# Editing a nanobody against the thaumatin-like protein calA

A phenylalanine on a β-strand stands out in this site on calA, a secreted thaumatin-like protein from Aspergillaceae. Around it lie neighboring strands, a glycine-rich loop and a largely polar loop.

Target sequence: MLFNKIISLAATLATASALPFAPAPRSISGGVTLINNLSQDLYLWSVSGTASPMVTLPAGQSYQETWQINPTGGGISIKIGCSEDGSDVLQYEYTKVGDLLFWDMSSIDLSSGSPLVAAGFDVSIDDSSCDTVTCAPGDVNCSESYQYPDDHNTRACSSSAAYTLTLGTAN

Starting nanobody: EVQLVESGGGLVQPGRSLTLSCAASGFLSRIDVAGWYRQAPGKQRELVAAIGDTRTHYADSVKGRFTISRDNAKNSIYLQMNSLRPEDTALYYCAALRFHEPGAMYWGQGTQVTVSS

All structures and outcomes here come from computation, with nothing measured by experiment. Numbering is sequential along each chain, without an antibody scheme, and edited residues always belong to the binder.

## 1. S29R+V33A+G52M+F99E

Ser29 has no steady contact, Val33 rests on target Phe102, and Gly52 grazes it. Phe99, in CDR3, lies against target Gly75, Glu93, Tyr94, Thr95 and Phe102. The design ranks far worse than the start and has no reliable pose. Burying a charge near target Glu93 may contribute, but the edits cannot be separated.

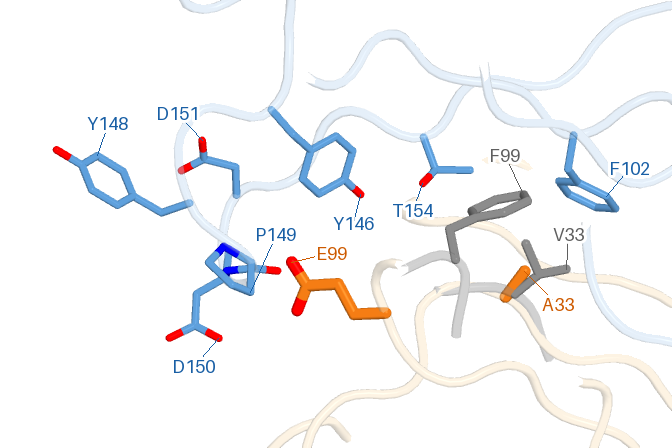
F99E and V33A, overlaid on the earlier pose near target Phe102, Tyr146 and Thr154, with old side chains gray, new ones orange and target residues blue. Here and below, any dashes link polar atoms that lie close in one sampled model; some don't hold up in repeat predictions, and the text doesn't count them.

## 2. R30Y+V33Y+A50L+F99Y

Arg30 touches target Asp150, Val33 and Ala50 meet target Phe102, and Phe99 covers the adjoining strand. These edits are predicted to weaken binding greatly. Every new side chain finds contacts, but binder His57 loses its hydrogen bond to target Asp99. Added bulk around Phe102 may shift the nanobody.

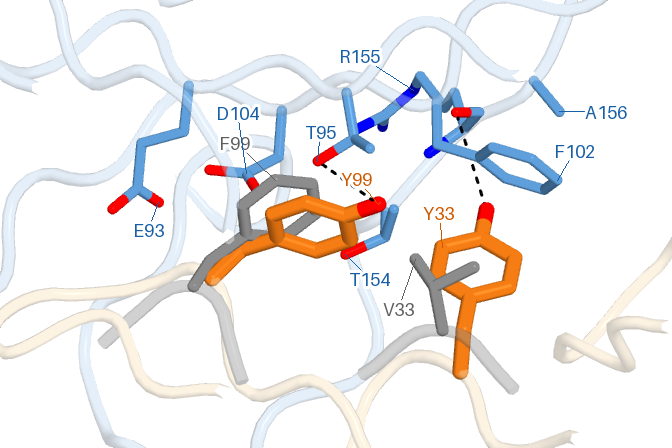
F99Y and V33Y with target Glu93, Thr95, Phe102 and Thr154.

## 3. V33F

Val33 in CDR1, which sits against target Phe102, becomes phenylalanine. The edit is computed to be unfavorable. The ring keeps that contact and also reaches target Val97, so the problem may be crowding.

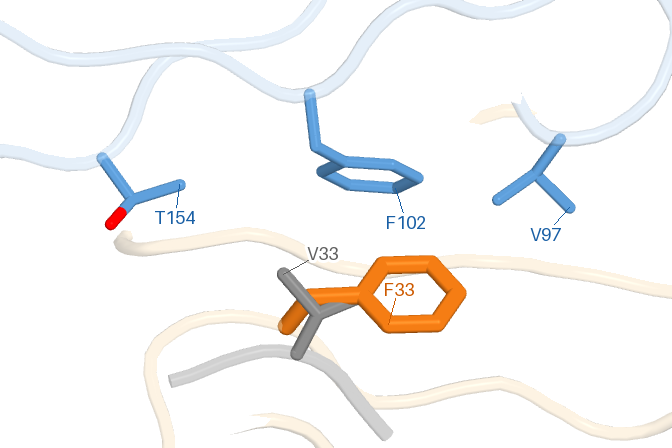
V33F beside target Val97, Phe102 and Thr154.

## 4. A50Y

Tyrosine replaces Ala50, a small CDR2 residue touching target Phe102. The design ranks far worse. No dependable pose emerges, plausibly because a ring cannot fit where a methyl group sat.

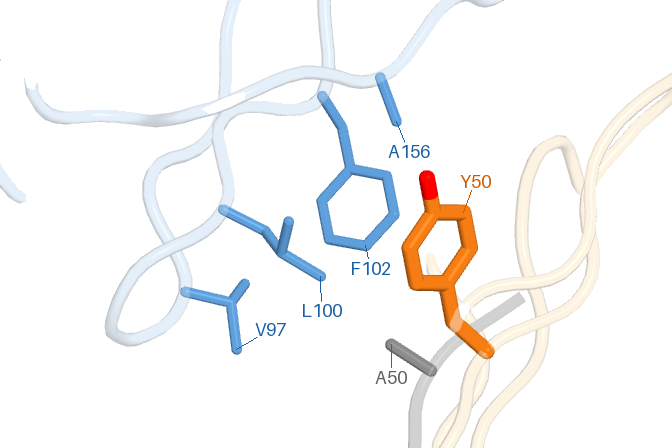
A50Y with target Val97, Leu100 and Phe102.

## 5. I51P

Ile51, which only brushes target Phe102, becomes proline. Predicted binding weakens sharply, and the pose is uncertain. Proline lacks a backbone NH and restricts the chain, so it may distort the strand supporting CDR2.

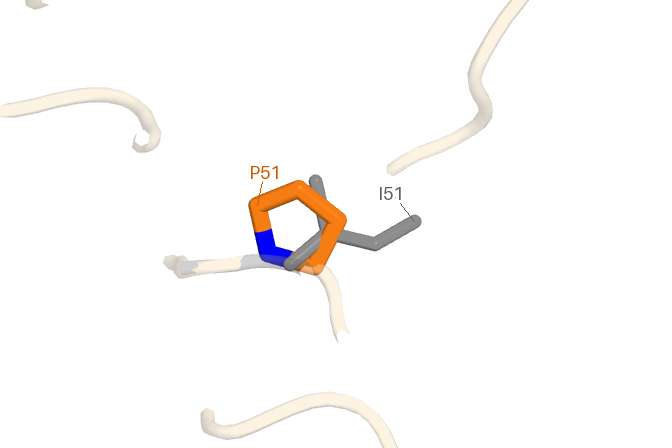
I51P overlaid on the earlier pose, with no target residue near enough to draw.

## 6. I51M+D53H+L97D+M105L

Ile51 skims target Phe102, Asp53 meets target His152, and Met105 lies on target Gly73. Leu97 covers target Gly74, Gly75 and Thr95. The combination ranks worse, although Asp97 hydrogen-bonds to Thr95 and the Gly75 backbone, and His53 adds target Thr154. Stripping water from the aspartate may cost more than its bonds repay, though no edit is isolated.

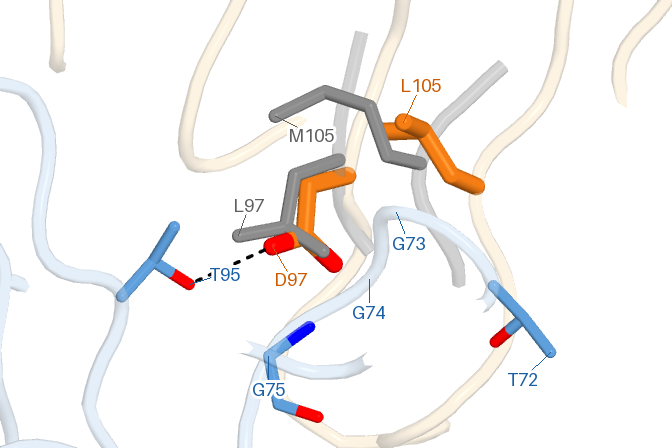
L97D and M105L along target Gly73, Gly74, Gly75 and Thr95.

## 7. G52E

Glutamate replaces Gly52, which has only faint contact with target Phe102. This is computed to be highly unfavorable, with no trustworthy pose. A charged side chain probably finds neither room nor enough water here.

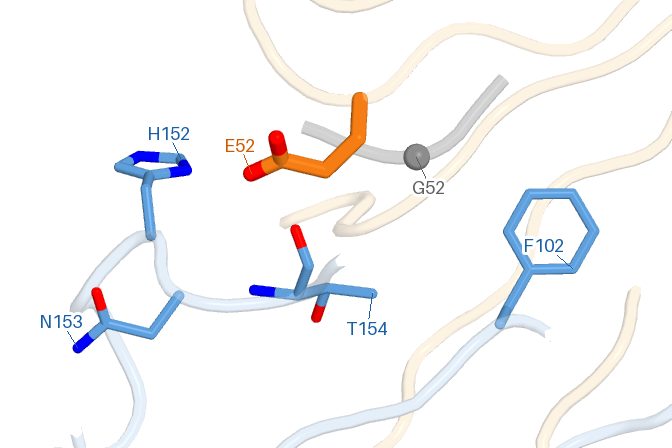
G52E near target Phe102, His152 and Thr154.

## 8. G52M

The same glycine at the edge of target Phe102 becomes methionine. The edit is predicted to weaken binding. Met52 lies against target Phe102 and Ala156, but the binder loses the His57 hydrogen bond and some CDR3 contact with the glycine-rich loop. Even an uncharged side chain seems to displace the surrounding interface.

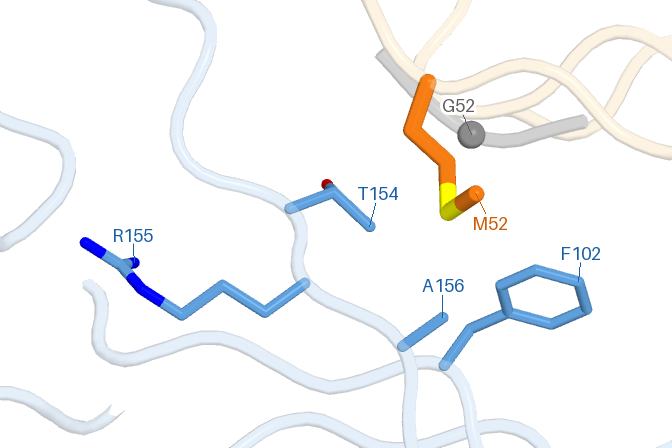
G52M with target Phe102, Thr154 and Ala156.

## 9. L97V

Leu97, spanning target Gly74, Gly75 and Thr95, is shortened to valine. The design ranks worse. Val97 retains only Gly74, and binder Arg55 loses its hydrogen bond to the target Ala156 backbone. Leucine's length appears useful for bridging loop and strand.

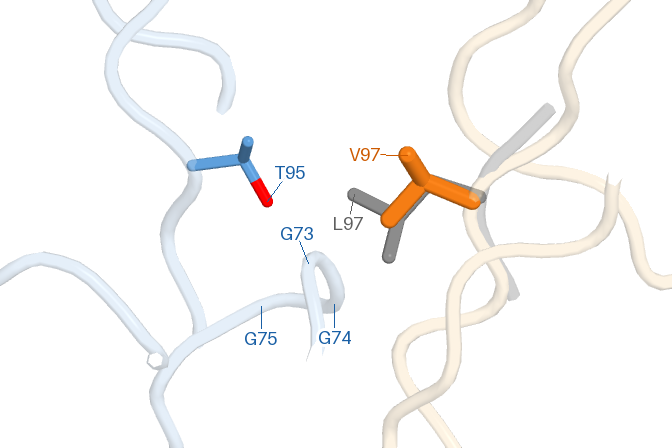
L97V facing target Gly74, Gly75 and Thr95.

## 10. A104K

Lysine replaces Ala104, which just reaches target Gly74. The computed effect is unfavorable. Lys104 remains peripheral while other CDR3 contacts shift: binder Pro102 gains target Val47, for example, and binder His100 loses target Ile108. These mixed changes do not clearly explain the result.

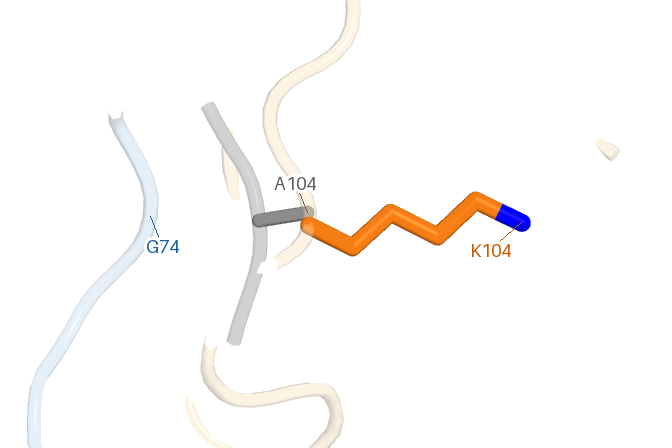
A104K beside target Gly74.

## 11. R30Y+V33Y+D53T+F99A

Arg30, Val33 and Asp53 touch target Asp150, Phe102 and His152, respectively, while Phe99 lies across the strands. The design ranks far worse and yields no credible pose. Alanine may leave a hollow at position 99 while Tyr33 crowds Phe102, but neither effect is tested alone.

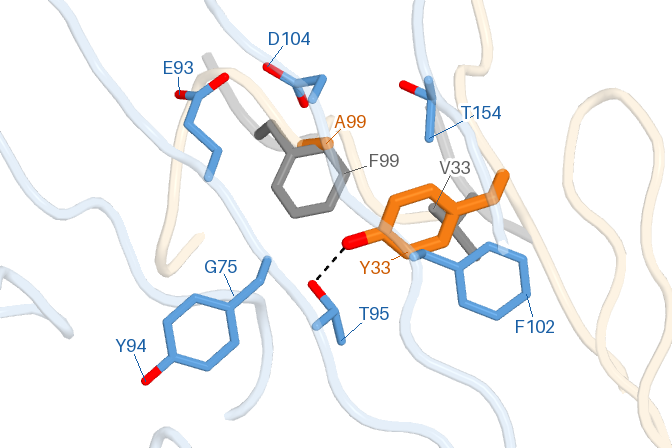
F99A and V33Y with target Glu93, Tyr94, Thr95 and Phe102.

## 12. F99Y

A hydroxyl is added to Phe99, amid target Gly75, Glu93, Tyr94, Thr95 and Phe102. Binding is predicted to weaken. Tyr99 hydrogen-bonds to Thr95 and the Phe102 backbone and reaches target Asp104, but no longer packs against Phe102. The spot may suit a shorter, nonpolar side chain.

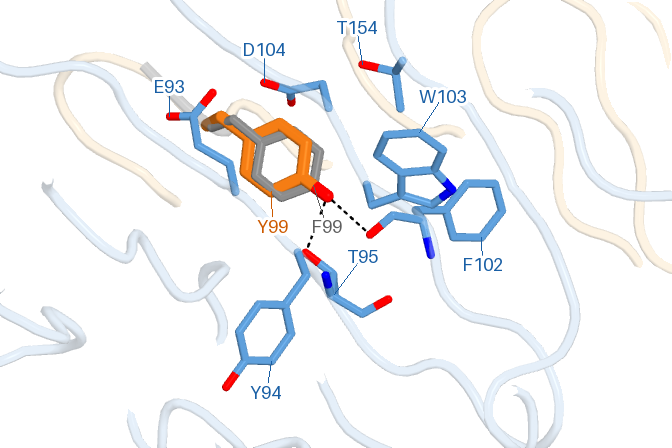
F99Y among target Glu93, Thr95, Phe102 and Asp104.

## 13. D53N

Asp53, resting against target His152, becomes its neutral amide. The design ranks better and replaces the start as the best design so far. Asn53 only grazes target His152 and Thr154, so contacts do not explain the gain. Removing a negative charge near an aspartate-bearing target loop may help.

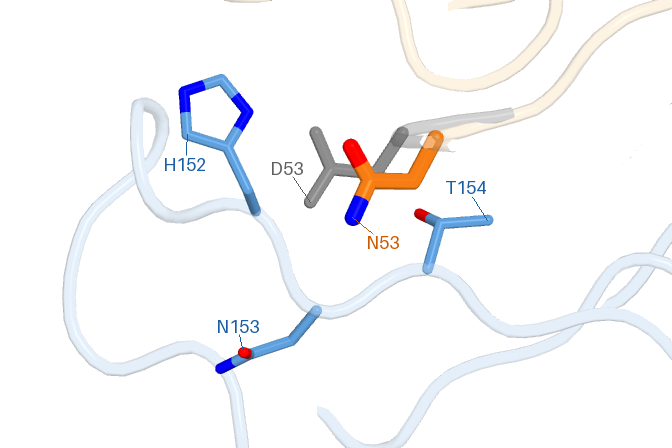
D53N near target His152, Asn153 and Thr154.

## 14. F99L

With D53N in place, Phe99 touches target Gly75, Glu93, Tyr94 and Thr95. Changing it to leucine is predicted to strengthen binding, and the edit is kept. Leu99 gives up Gly75, holds the strand contacts and adds target Phe102 and Trp103. Binder His100 gains hydrogen bonds to target Tyr146 and the Pro149 backbone. A compact hydrophobic side chain may let CDR3 settle more comfortably.

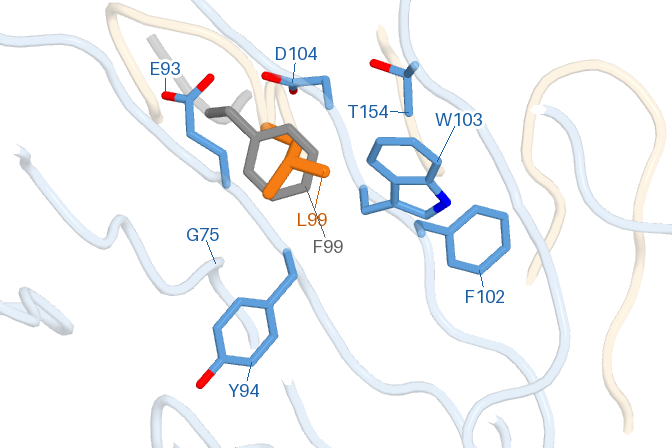
F99L among target Glu93, Tyr94, Phe102 and Trp103.

## 15. R30Y+D32N+H100R+A104V

In the best design so far, Arg30 and Ala104 lack steady contacts. Asp32 hydrogen-bonds to target Tyr146 and Thr154, and His100 to target Tyr146 and the Pro149 backbone. The set is computed to be favorable, and all four edits carry forward.

Tyr30 lies on target Pro149 and Asp150, and Asn32 preserves the aspartate's hydrogen bonds without its charge. Arg100 and Val104 make only glancing contact, while binder Asn53 gains a hydrogen bond to the target His152 backbone. Less negative charge facing an acidic surface could help, but no single edit can be credited.

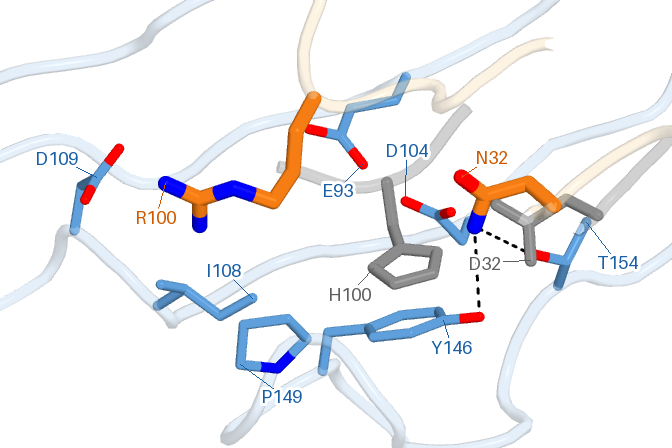
H100R and D32N with target Glu93, Asp109, Tyr146, Pro149 and Thr154.

## 16. G52L

Gly52, still scarcely in contact with target Phe102, becomes leucine. The result ranks far worse than the best design so far. Leu52 meets target Phe102, Thr154 and Arg155, but binder Asn53 loses its hold on target His152. As with glutamate and methionine, there seems to be too little room.

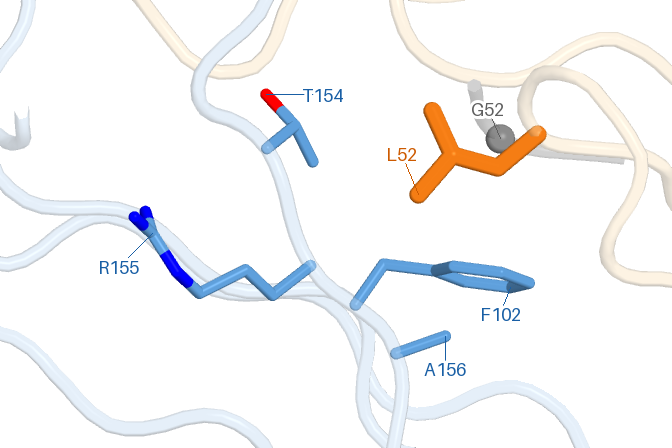
G52L against target Phe102, Thr154 and Arg155.

## 17. Y30N

Asparagine replaces Tyr30, which covers target Pro149 and Asp150. Predicted binding is essentially unchanged, and tyrosine stays. Asn30 retains only Asp150, with contacts both gained and lost elsewhere. The aromatic ring appears dispensable.

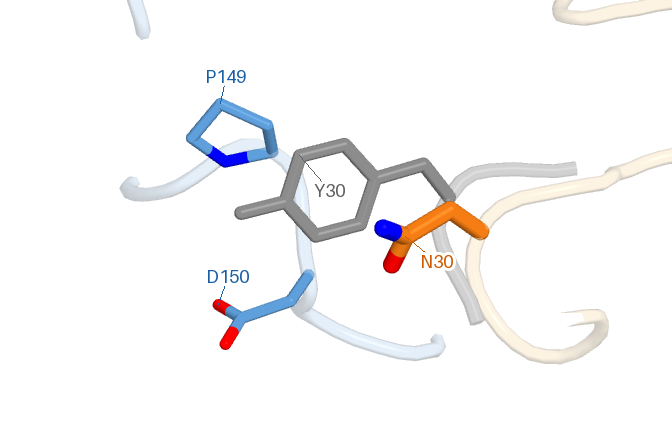
Y30N beside target Pro149 and Asp150.

## 18. I51V

Ile51, in marginal contact with target Phe102, is trimmed to valine. The design ranks about the same, so isoleucine stays. Val51 touches just as lightly and, unlike proline, probably preserves the strand's shape.

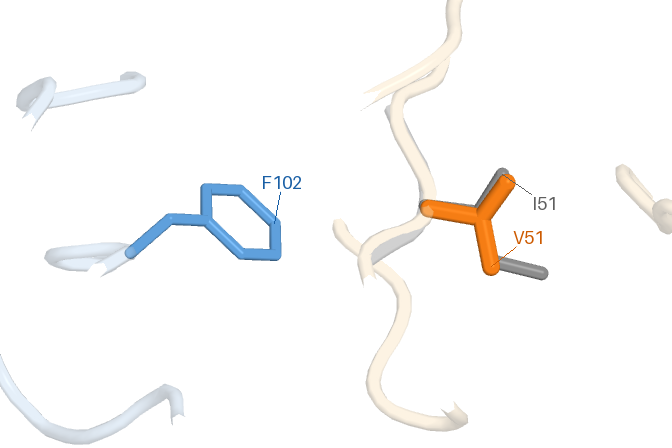
I51V near target Phe102.

## The best design and what calA wants

Design 15 is the best overall, carrying R30Y+D32N+D53N+F99L+H100R+A104V. It ranks far better than the start, and its interface is predicted with confidence.

Final sequence: EVQLVESGGGLVQPGRSLTLSCAASGFLSYINVAGWYRQAPGKQRELVAAIGNTRTHYADSVKGRFTISRDNAKNSIYLQMNSLRPEDTALYYCAALRLREPGVMYWGQGTQVTVSS

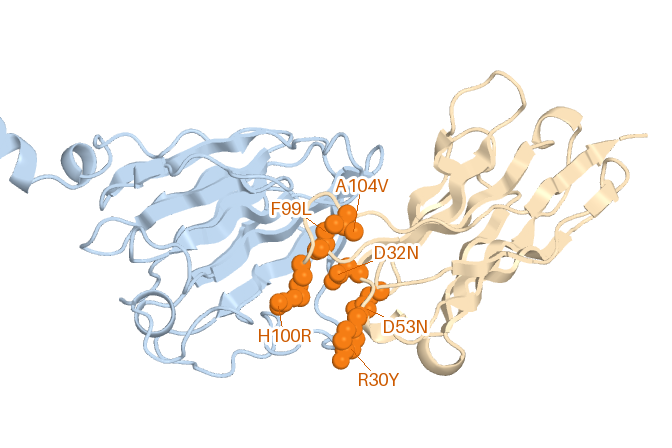
The whole final complex, with the target pale blue, the binder pale orange and side chains that differ from the start as orange spheres.

The predictions favor small binder residues around target Phe102: Val33, Ala50 and Gly52. Along the strand bearing target Thr95, they favor medium-sized hydrophobic side chains, with leucine at binder positions 97 and 99. The target's glycine-rich loop is held by backbone hydrogen bonds from binder Gly103 and packing from binder Met105, while binder Leu47 covers target Val97.

At the polar loop, the favored design uses neutral hydrogen-bonding groups, with binder Asn32 meeting target Tyr146 and Thr154, and binder Asn53 meeting target His152. Binder Arg55 and His57 bond to target Ala156 and Asp99, respectively, though neither is tested by an edit. Binder position 30 tolerates asparagine, and position 51 tolerates valine.

The predictions argue against aromatic rings at binder positions 33 and 50, proline at 51, added side chains at 52, shortening Leu97, tyrosine at 99 and lysine at 104. On this target they favor a close, uncrowded fit, and extra contacts alone often fail to improve the ranking.